Client: The target is a bacterial HEAT repeat domain-containing protein, possibly just one domain of it: MATEKDRQIVQMLDALGAPNHSDPATRTESLLRTVGVWEVAHRLRPLLAERPAETTAFLEYLTEKHPAAADRIHILLTATKGEDKELLKREFGGD

The starting nanobody, numbered sequentially along the chain, is: EVQLVESGGGLVQAGGSLRLSCVASGITIRLHALAWYRQPPGNERDWVATIAPYRTVSADSVKGRFTVSRDNAKNTLYLQMNSLEPEDTATYYCWDFNKQIWGQGTLVTVSS

Predicted complex (target, then binder):
């Protein structure tokens, strides 16, 4: 059974190119392992403005299920200028 | 209703200190990522510092001078600003990443 939040999480996993699996938790873990937190943050950046409800639901989901990755993704998303982005990529963009 | 309300701004001399507060209502911020941004007069809004549940980070321009923190019991985000310079003059905003909401802003003016 899908709630609105569950549907939004699946929509975000689709938009982020997460591998296809039967459950969202496996899809999410696979995405994080395959492309890493920097690439996930990079893919999320355009979605922050365009799909705010889905992005909010996904970030809340990450905070609950993958708190260490969520911390790094939130931090990577905060910079709006290139110098700050390079700093954050260097300090928080690896595994 | 979810709200973020900044306070603590004002006029301060160069070299001085100021502590900004951002009080959240309608949400509990303990597990959220929040940030401070500032908008100097006539300029774009710039990132200042971010706090996530387990980490903090500050922009290079304020590192060592500004410290972001939170008090979960008071549901409040803080920005401690030391060694203030005229270039720090701006309206300061807090932002909650999980809810994607801004506060109204608080003005900080640093005079020489």
């Amino acid at each position: 059974m899908a709630t609105e939040k569950d549907r939004q999480i699946v929509q975000m996993l689709d938009a982020l190119g997460a591998p296809n699996h039967s459950d969202p938790a496996t899809r999410t873990e696979s995405l994080l392992r395959t492309v890493g937190v920097w690439e996930v943050a990079h893919r999320l950046r355009p979605l922050l403005a365009e799909r705010p409800a889905e992005t909010t639901a996904f970030l809340e989901y990450l905070t609950e299920k993958h708190p260490a990755a969520a911390d790094r993704i939130h931090i990577l998303l905060t910079a709006t200028k290139g110098e700050d982005k390079e700093l954050l990529k260097r300090e928080f963009g690896g595994d | 209703e979810v709200q973020l309300v900044e306070s603590g701004g004002g006029l301060v001399q160069a070299g001085g200190s100021l502590r900004l507060s951002c009080v959240a209502s309608g949400i509990t911020i303990r597990l959220h990522a929040l940030a401070w941004y500032r908008q100097p007069p006539g300029n774009e809004r710039d990132w200042v510092a971010t706090i996530a549940p387990y980490r903090t980070v500050s922009a290079d321009s304020v590192k060592g001078r500004f410290t972001v923190s939170r008090d979960n019991a008071k549901n409040t985000l803080y920005l401690q600003m030391n060694s203030l310079e005229p270039e720090d003059t701006a309206t300061y905003y807090c932002w909650d990443f999980n809810k994607q909401i801004w506060g109204q802003g608080t003005l900080v003016t640093v005079s020489s």

Consultant: Every structure and outcome here comes from comparing computed predictions, and none is measured.

Client: The binder's Thr50, in CDR2, lies against the target's Ile75 and Thr78 and hydrogen-bonds to the latter. Is Thr50 to Phe expected to enhance or reduce affinity?

Consultant: It is expected to reduce it, and the mutant has no reliable modelled pose. Phenylalanine lacks the hydroxyl for that hydrogen bond and is probably too bulky for the space. The starting design remains the baseline.

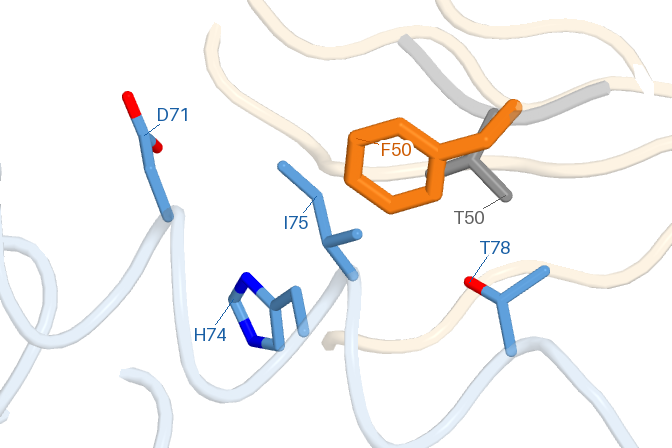
Thr50 to Phe beside the target's His74, Ile75 and Thr78, with the old side chain gray, the new one orange and target residues blue. Throughout, dashed lines are the polar contacts of just the one model drawn; only those that persist from model to model count as bonds in the text.

Client: Also in CDR2, Ala52 touches the target's Asp71 and Ile75, while Arg55 touches its Arg72, Ile75 and Phe92. What do you predict for complex formation with Ala52 to Arg plus Arg55 to Tyr?

Consultant: It is predicted to be disfavoured, with no convincing placement of the binder. A long, charged arginine may crowd the space alanine occupies, but either replacement could be responsible.

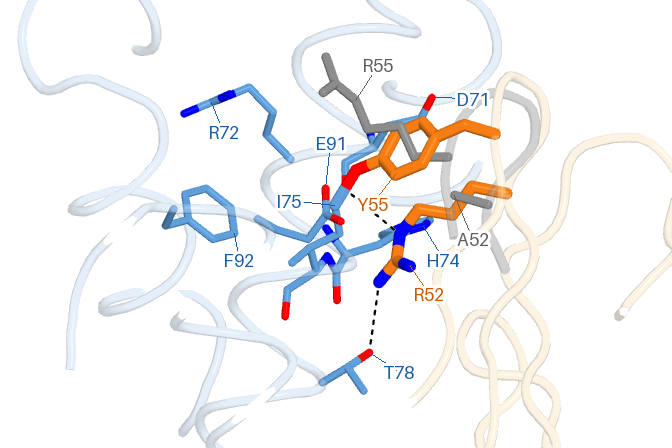
Ala52 to Arg and Arg55 to Tyr near the target's Asp71, Arg72, Ile75 and Phe92.

Client: I'm tempted to drop Leu31 to Asn with Ala52 to Lys from the panel. Leu31, in CDR1, only grazes the target's Thr63, and Ala52 meets Asp71 and Ile75. Would I miss a better binder?

Consultant: No, drop it; predicted binding declines and the pose is uncertain. Both mutants with a long, positive side chain at 52 fall short, which suggests a poor fit, though neither isolates that replacement.

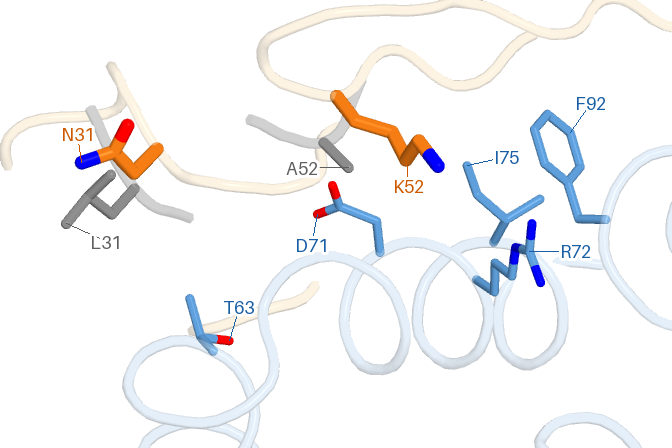
Leu31 to Asn and Ala52 to Lys with the target's Thr63, Asp71 and Ile75.

Client: Ala33, in CDR1, rests on the target's His74, and Arg55 on Arg72, Ile75 and Phe92. With Ala33 to Val and Arg55 to Ile, does the binder hold on as well as before?

Consultant: Yes, and even better in the prediction, so this becomes the baseline. Val33 stays on His74, and Ile55 keeps Ile75 and Phe92 but leaves Arg72. The binder's Gln100 gains the target's Thr56, while Thr50 loses Ile75 and Tyr54 eases off Asp71. Valine may fill its space better, and isoleucine offers a hydrophobic surface without a positive charge beside Arg72. Their separate contributions are unknown.

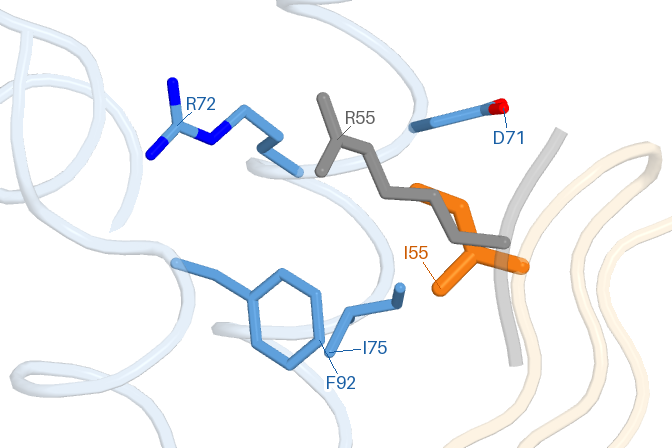
Arg55 to Ile among the target's Asp71, Arg72, Ile75 and Phe92.

Client: Tyr54, in CDR2, now just brushes the target's Asp71. If Tyr54 to Lys were built, would it beat the baseline?

Consultant: Probably not; they are predicted to be about even, so Tyr54 stays. Lys54 makes no lasting contact, despite the acidic residue nearby, and the binder's Phe97 loses the target's Leu59. The side chain at 54 seems to contribute little here.

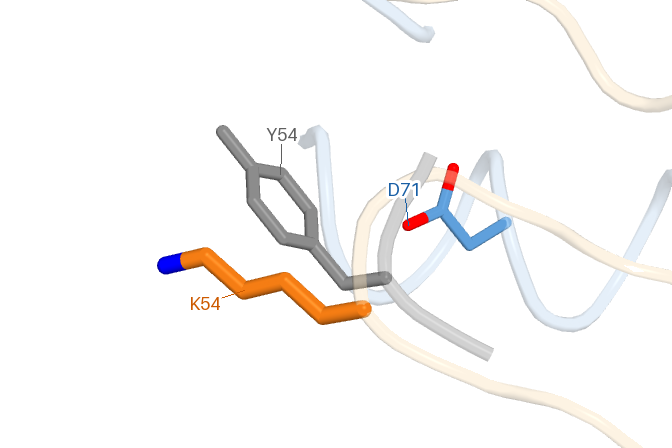
Tyr54 to Lys near the target's Asp71.

Client: Val33 sits against the target's His74. Is the Val33 to Met mutant a weaker or stronger partner?

Consultant: Much weaker, the prediction suggests, and no dependable pose emerges. Alanine and valine both fit here, so methionine is probably too long for the gap beside His74.

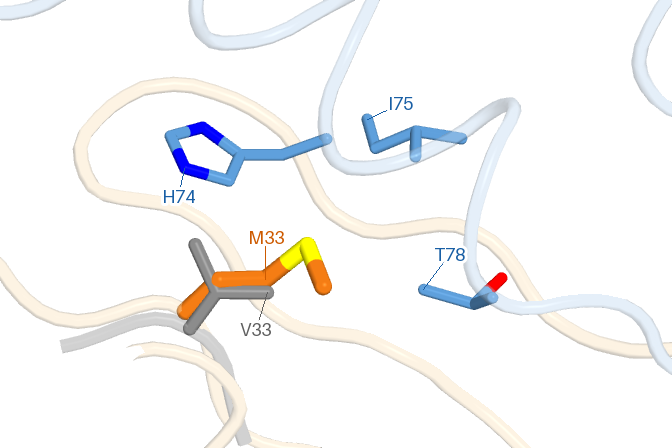
Val33 to Met beside the target's His74, Ile75 and Thr78.

Client: In this baseline, Ala52 leans on the target's Ile75. Would you expect Ala52 to Gly to raise or lower affinity?

Consultant: I would expect it to lower it. Gly52 loses Ile75 and hardly reaches Asp71. The binder's Tyr54 picks up the target's Pro67 and Asp71, and the Ile55 backbone hydrogen-bonds to Asp71, but these evidently don't compensate. Removing the methyl group probably leaves a gap and loosens the loop.

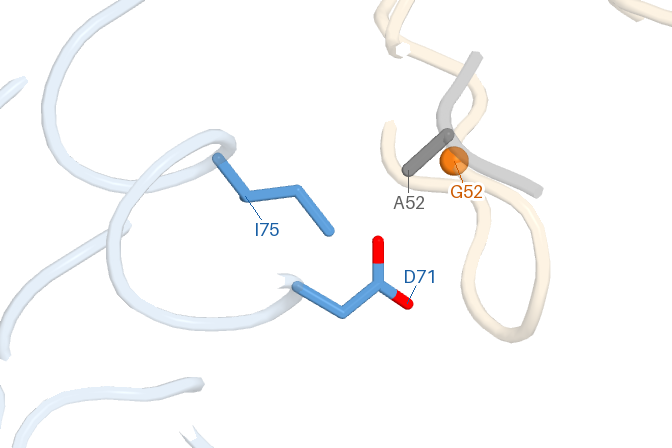
Ala52 to Gly next to the target's Asp71 and Ile75.

Client: Asn98, in CDR3, makes only glancing contact with the target's Thr56. How should Asn98 to Leu affect complex formation?

Consultant: It is predicted to be disfavoured. Leu98 reaches the target's Leu59, Glu60 and His74, while the binder's Gln100 loses Thr56. The added contacts don't explain the decline, though a greasy side chain against charged Glu60 may be a poor trade.

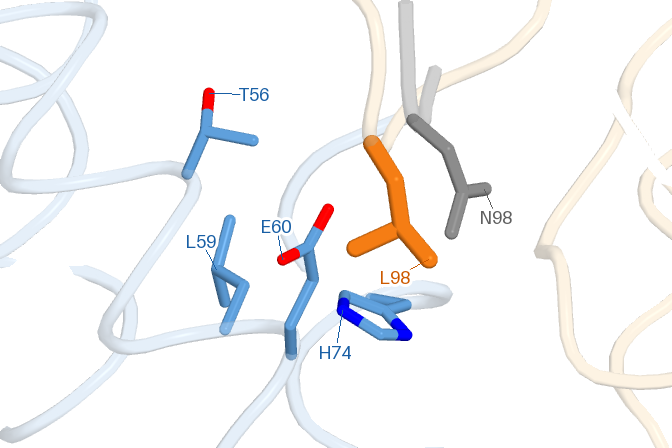
Asn98 to Leu with the target's Thr56, Leu59, Glu60 and His74.

Client: Pro53, in CDR2, scarcely meets the target's Asp71. If I leave Pro53 to Arg off the panel, do I miss a better binder?

Consultant: Yes, keep it; it is predicted to bind better and becomes the baseline. Arg53 hydrogen-bonds to Asp71 through its backbone. Unlike proline, arginine has a backbone NH to donate, and its positive charge probably also suits the acidic neighbour.

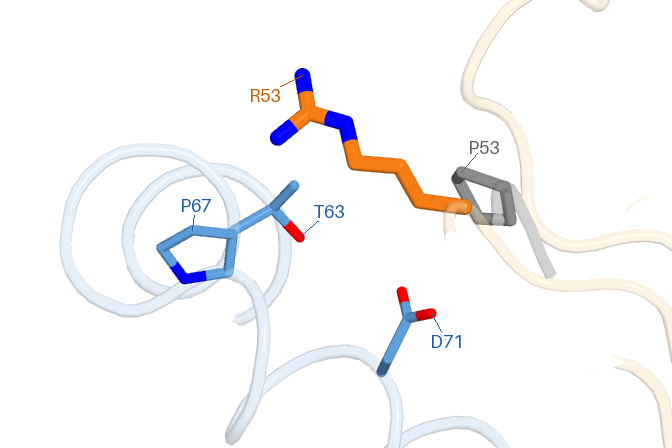
Pro53 to Arg near the target's Thr63, Pro67 and Asp71.

Client: Tyr54 now touches the target's Pro67 and Asp71, with a backbone hydrogen bond to the latter. Gln100, in CDR3, rests on Thr56. Does the grip hold with Tyr54 to Lys and Gln100 to Ile?

Consultant: No, it is predicted to hold far less well. Lys54 has no stable contact, and Ile100 only skims the target's Leu48 and Thr56. Arg53 swaps its backbone bond for a salt bridge to Asp71, and the binder's Val57 loses Ile75. The earlier neutral result for Lys54 casts suspicion on Ile100, but Tyr54 has more to lose in this baseline, so the cause stays open.

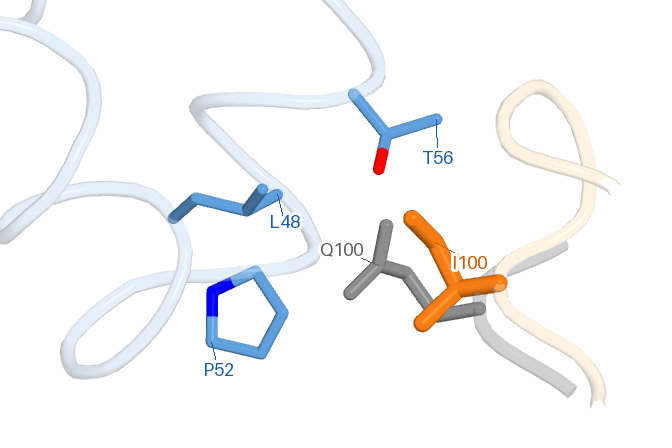
Gln100 to Ile with the target's Leu48, Pro52 and Thr56.

Client: Ile55 covers the target's Ile75 and Phe92, and its backbone hydrogen-bonds to Asp71. Assuming Ile55 to Lys were made, would it outdo the baseline?

Consultant: Probably not; it is predicted to fall short. Of those contacts, Lys55 keeps only Phe92. Val57 loses Ile75 and Gln100 loses Thr56, although the binder's Trp47 gains the target's Leu87. A positive charge likely suits neither this hydrophobic patch nor the nearby Arg72.

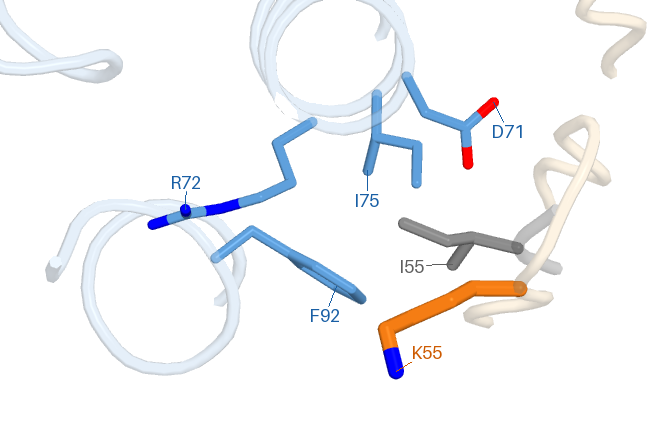
Ile55 to Lys among the target's Asp71, Arg72, Ile75 and Phe92.

Client: Val33 contacts the target's His74, while Thr50 touches Ile75 and hydrogen-bonds to Thr78. Do Val33 to Asn and Thr50 to Leu make a weaker or stronger partner?

Consultant: A far weaker one by prediction, with no trustworthy pose. Asparagine puts a polar group at a seemingly snug site, and leucine, like phenylalanine, adds bulk and removes the hydroxyl. Either or both could account for it.

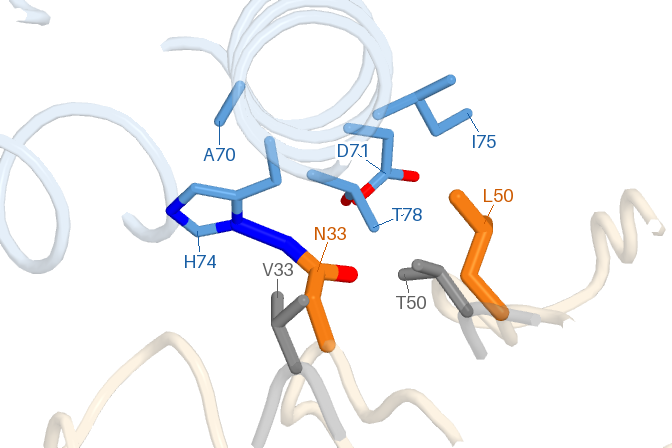
Val33 to Asn and Thr50 to Leu facing the target's His74, Ile75 and Thr78.

Client: Arg53 has its backbone bond to the target's Asp71, and Ser58, in CDR2, lightly touches Leu87. Is Arg53 to Glu with Ser58 to Arg expected to enhance or reduce affinity?

Consultant: Expected to reduce it. Glu53 keeps the backbone bond and Arg58 still only grazes Leu87, while Ala52 loses Ile75. Repulsion between Glu53 and Asp71 is a plausible cause, though Arg58 may contribute.

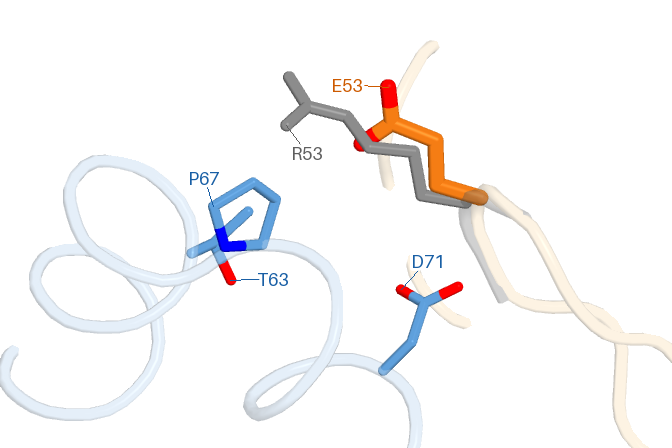
Arg53 to Glu near the target's Thr63, Pro67 and Asp71.

Client: Back to Ile55, with its Ile75 and Phe92 contacts and backbone bond to Asp71. What is the outlook for complex formation with Ile55 to Met?

Consultant: It is predicted to be essentially unaffected, so Ile55 stays. Met55 retains all those contacts and adds the target's Arg72. Set beside lysine, this suggests that being uncharged and hydrophobic matters more here than exact shape.

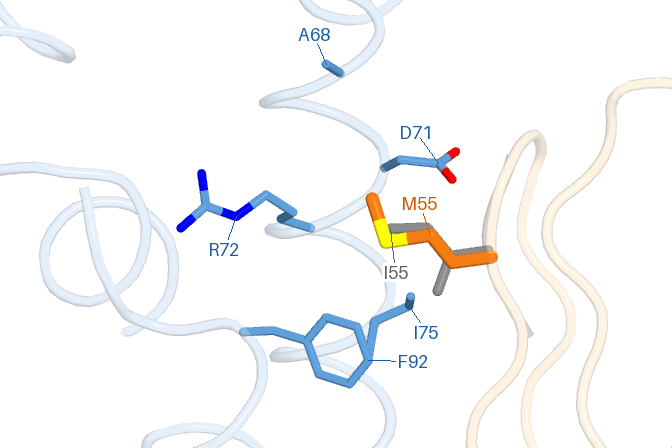
Ile55 to Met with the target's Asp71, Arg72, Ile75 and Phe92.

Client: Ala52 currently touches the target's Asp71 and Ile75. Would skipping Ala52 to Val mean missing a better binder?

Consultant: Yes, keep it; predicted binding improves, making this the baseline. Val52 touches the same residues. Arg53 gains a salt bridge to Asp71, while the backbone bonds from Arg53 and Tyr54 to that residue disappear. Valine probably fills the space against Ile75 more fully than alanine or glycine, and may help position the arginine.

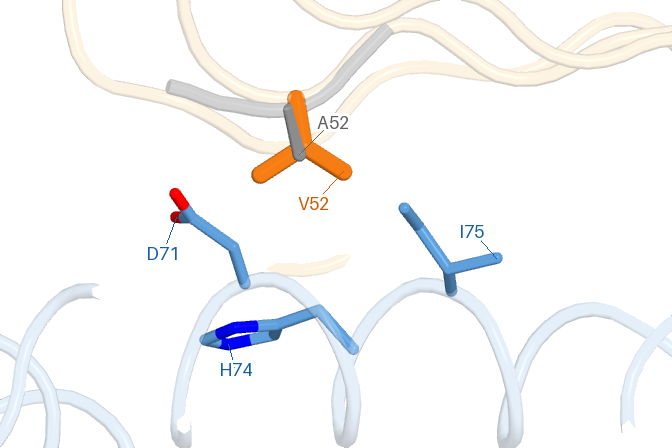
Ala52 to Val beside the target's Asp71, His74 and Ile75.

Client: Arg53 now lies against the target's Asp71 and forms that salt bridge. Does the Arg53 to Ser mutant hold on as well?

Consultant: No, its predicted hold is much poorer, and its placement is uncertain. Serine still has a backbone NH but lacks arginine's reach and charge, so the side chain's pairing with Asp71 appears important in this baseline.

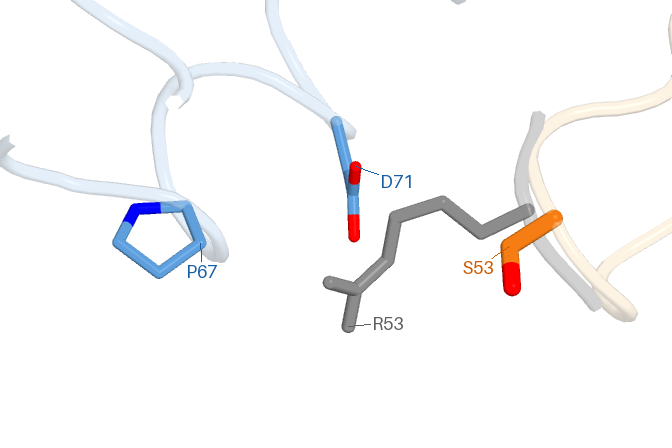
Arg53 to Ser, laid onto the earlier design's pose, near the target's Pro67 and Asp71.

Client: Tyr54 has no persistent contact with the target at this point. If Tyr54 to Gly were built, would it beat the baseline?

Consultant: Probably not; the prediction puts them about level, and Tyr54 stays. Gly54 makes no lasting contact either, so the ring seems dispensable in this pose.

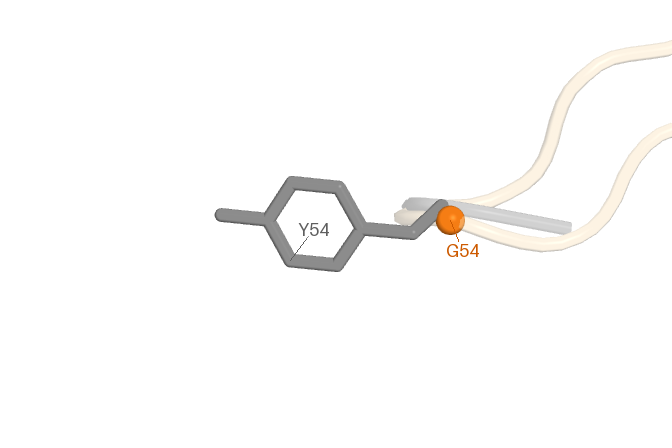
Tyr54 to Gly, with no target residue close enough to be drawn.

Client: Which design comes out best overall?

Consultant: The one carrying Ala33 to Val, Ala52 to Val, Pro53 to Arg and Arg55 to Ile. It is predicted to bind far better than the start, with a confidently modelled interface: EVQLVESGGGLVQAGGSLRLSCVASGITIRLHVLAWYRQPPGNERDWVATIVRYITVSADSVKGRFTVSRDNAKNTLYLQMNSLEPEDTATYYCWDFNKQIWGQGTLVTVSS

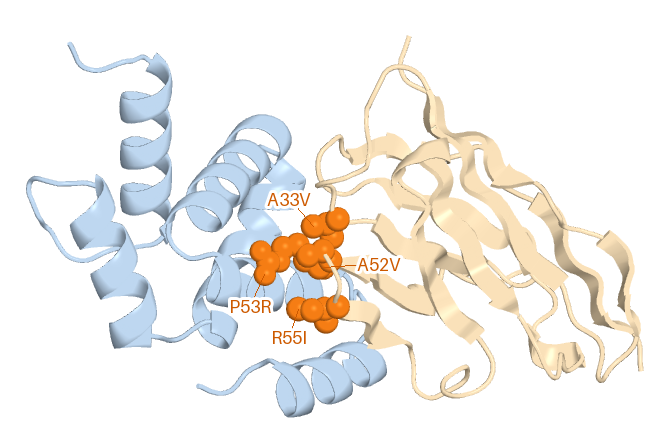
The final complex, with the target pale blue, the binder pale orange and side chains that differ from the start as orange spheres.

Client: So what does this target want from a binder?

Consultant: The predictions favor a close fit along its helix bearing Asp71, His74, Ile75 and Thr78. That means compact hydrophobic side chains at binder positions 33 and 52, threonine at 50 to hydrogen-bond with Thr78, and arginine at 53 to pair with Asp71. Position 55 suits isoleucine or methionine against Ile75 and Phe92, while the side chain at 54 matters little in the final pose.

Several unchanged binder residues complete the modelled interface. Val57 covers the target's Ile75, Leu88 and Phe92, Phe97 meets Leu48, Leu59, His74 and Leu77, and Gln100 rests on Thr56. In the framework, Trp47 lies on Thr78, Asp84 and Leu88, Tyr37 hydrogen-bonds to the Thr78 backbone, and Asp46 forms a salt bridge with Lys81.

The predictions argue against extra bulk at binder positions 33 and 50, glycine at 52, serine at 53, lysine at 55 and leucine at 98. Long, positive side chains at 52, a negative one at 53 and isoleucine at 100 also look unfavourable, though that evidence comes only from paired replacements.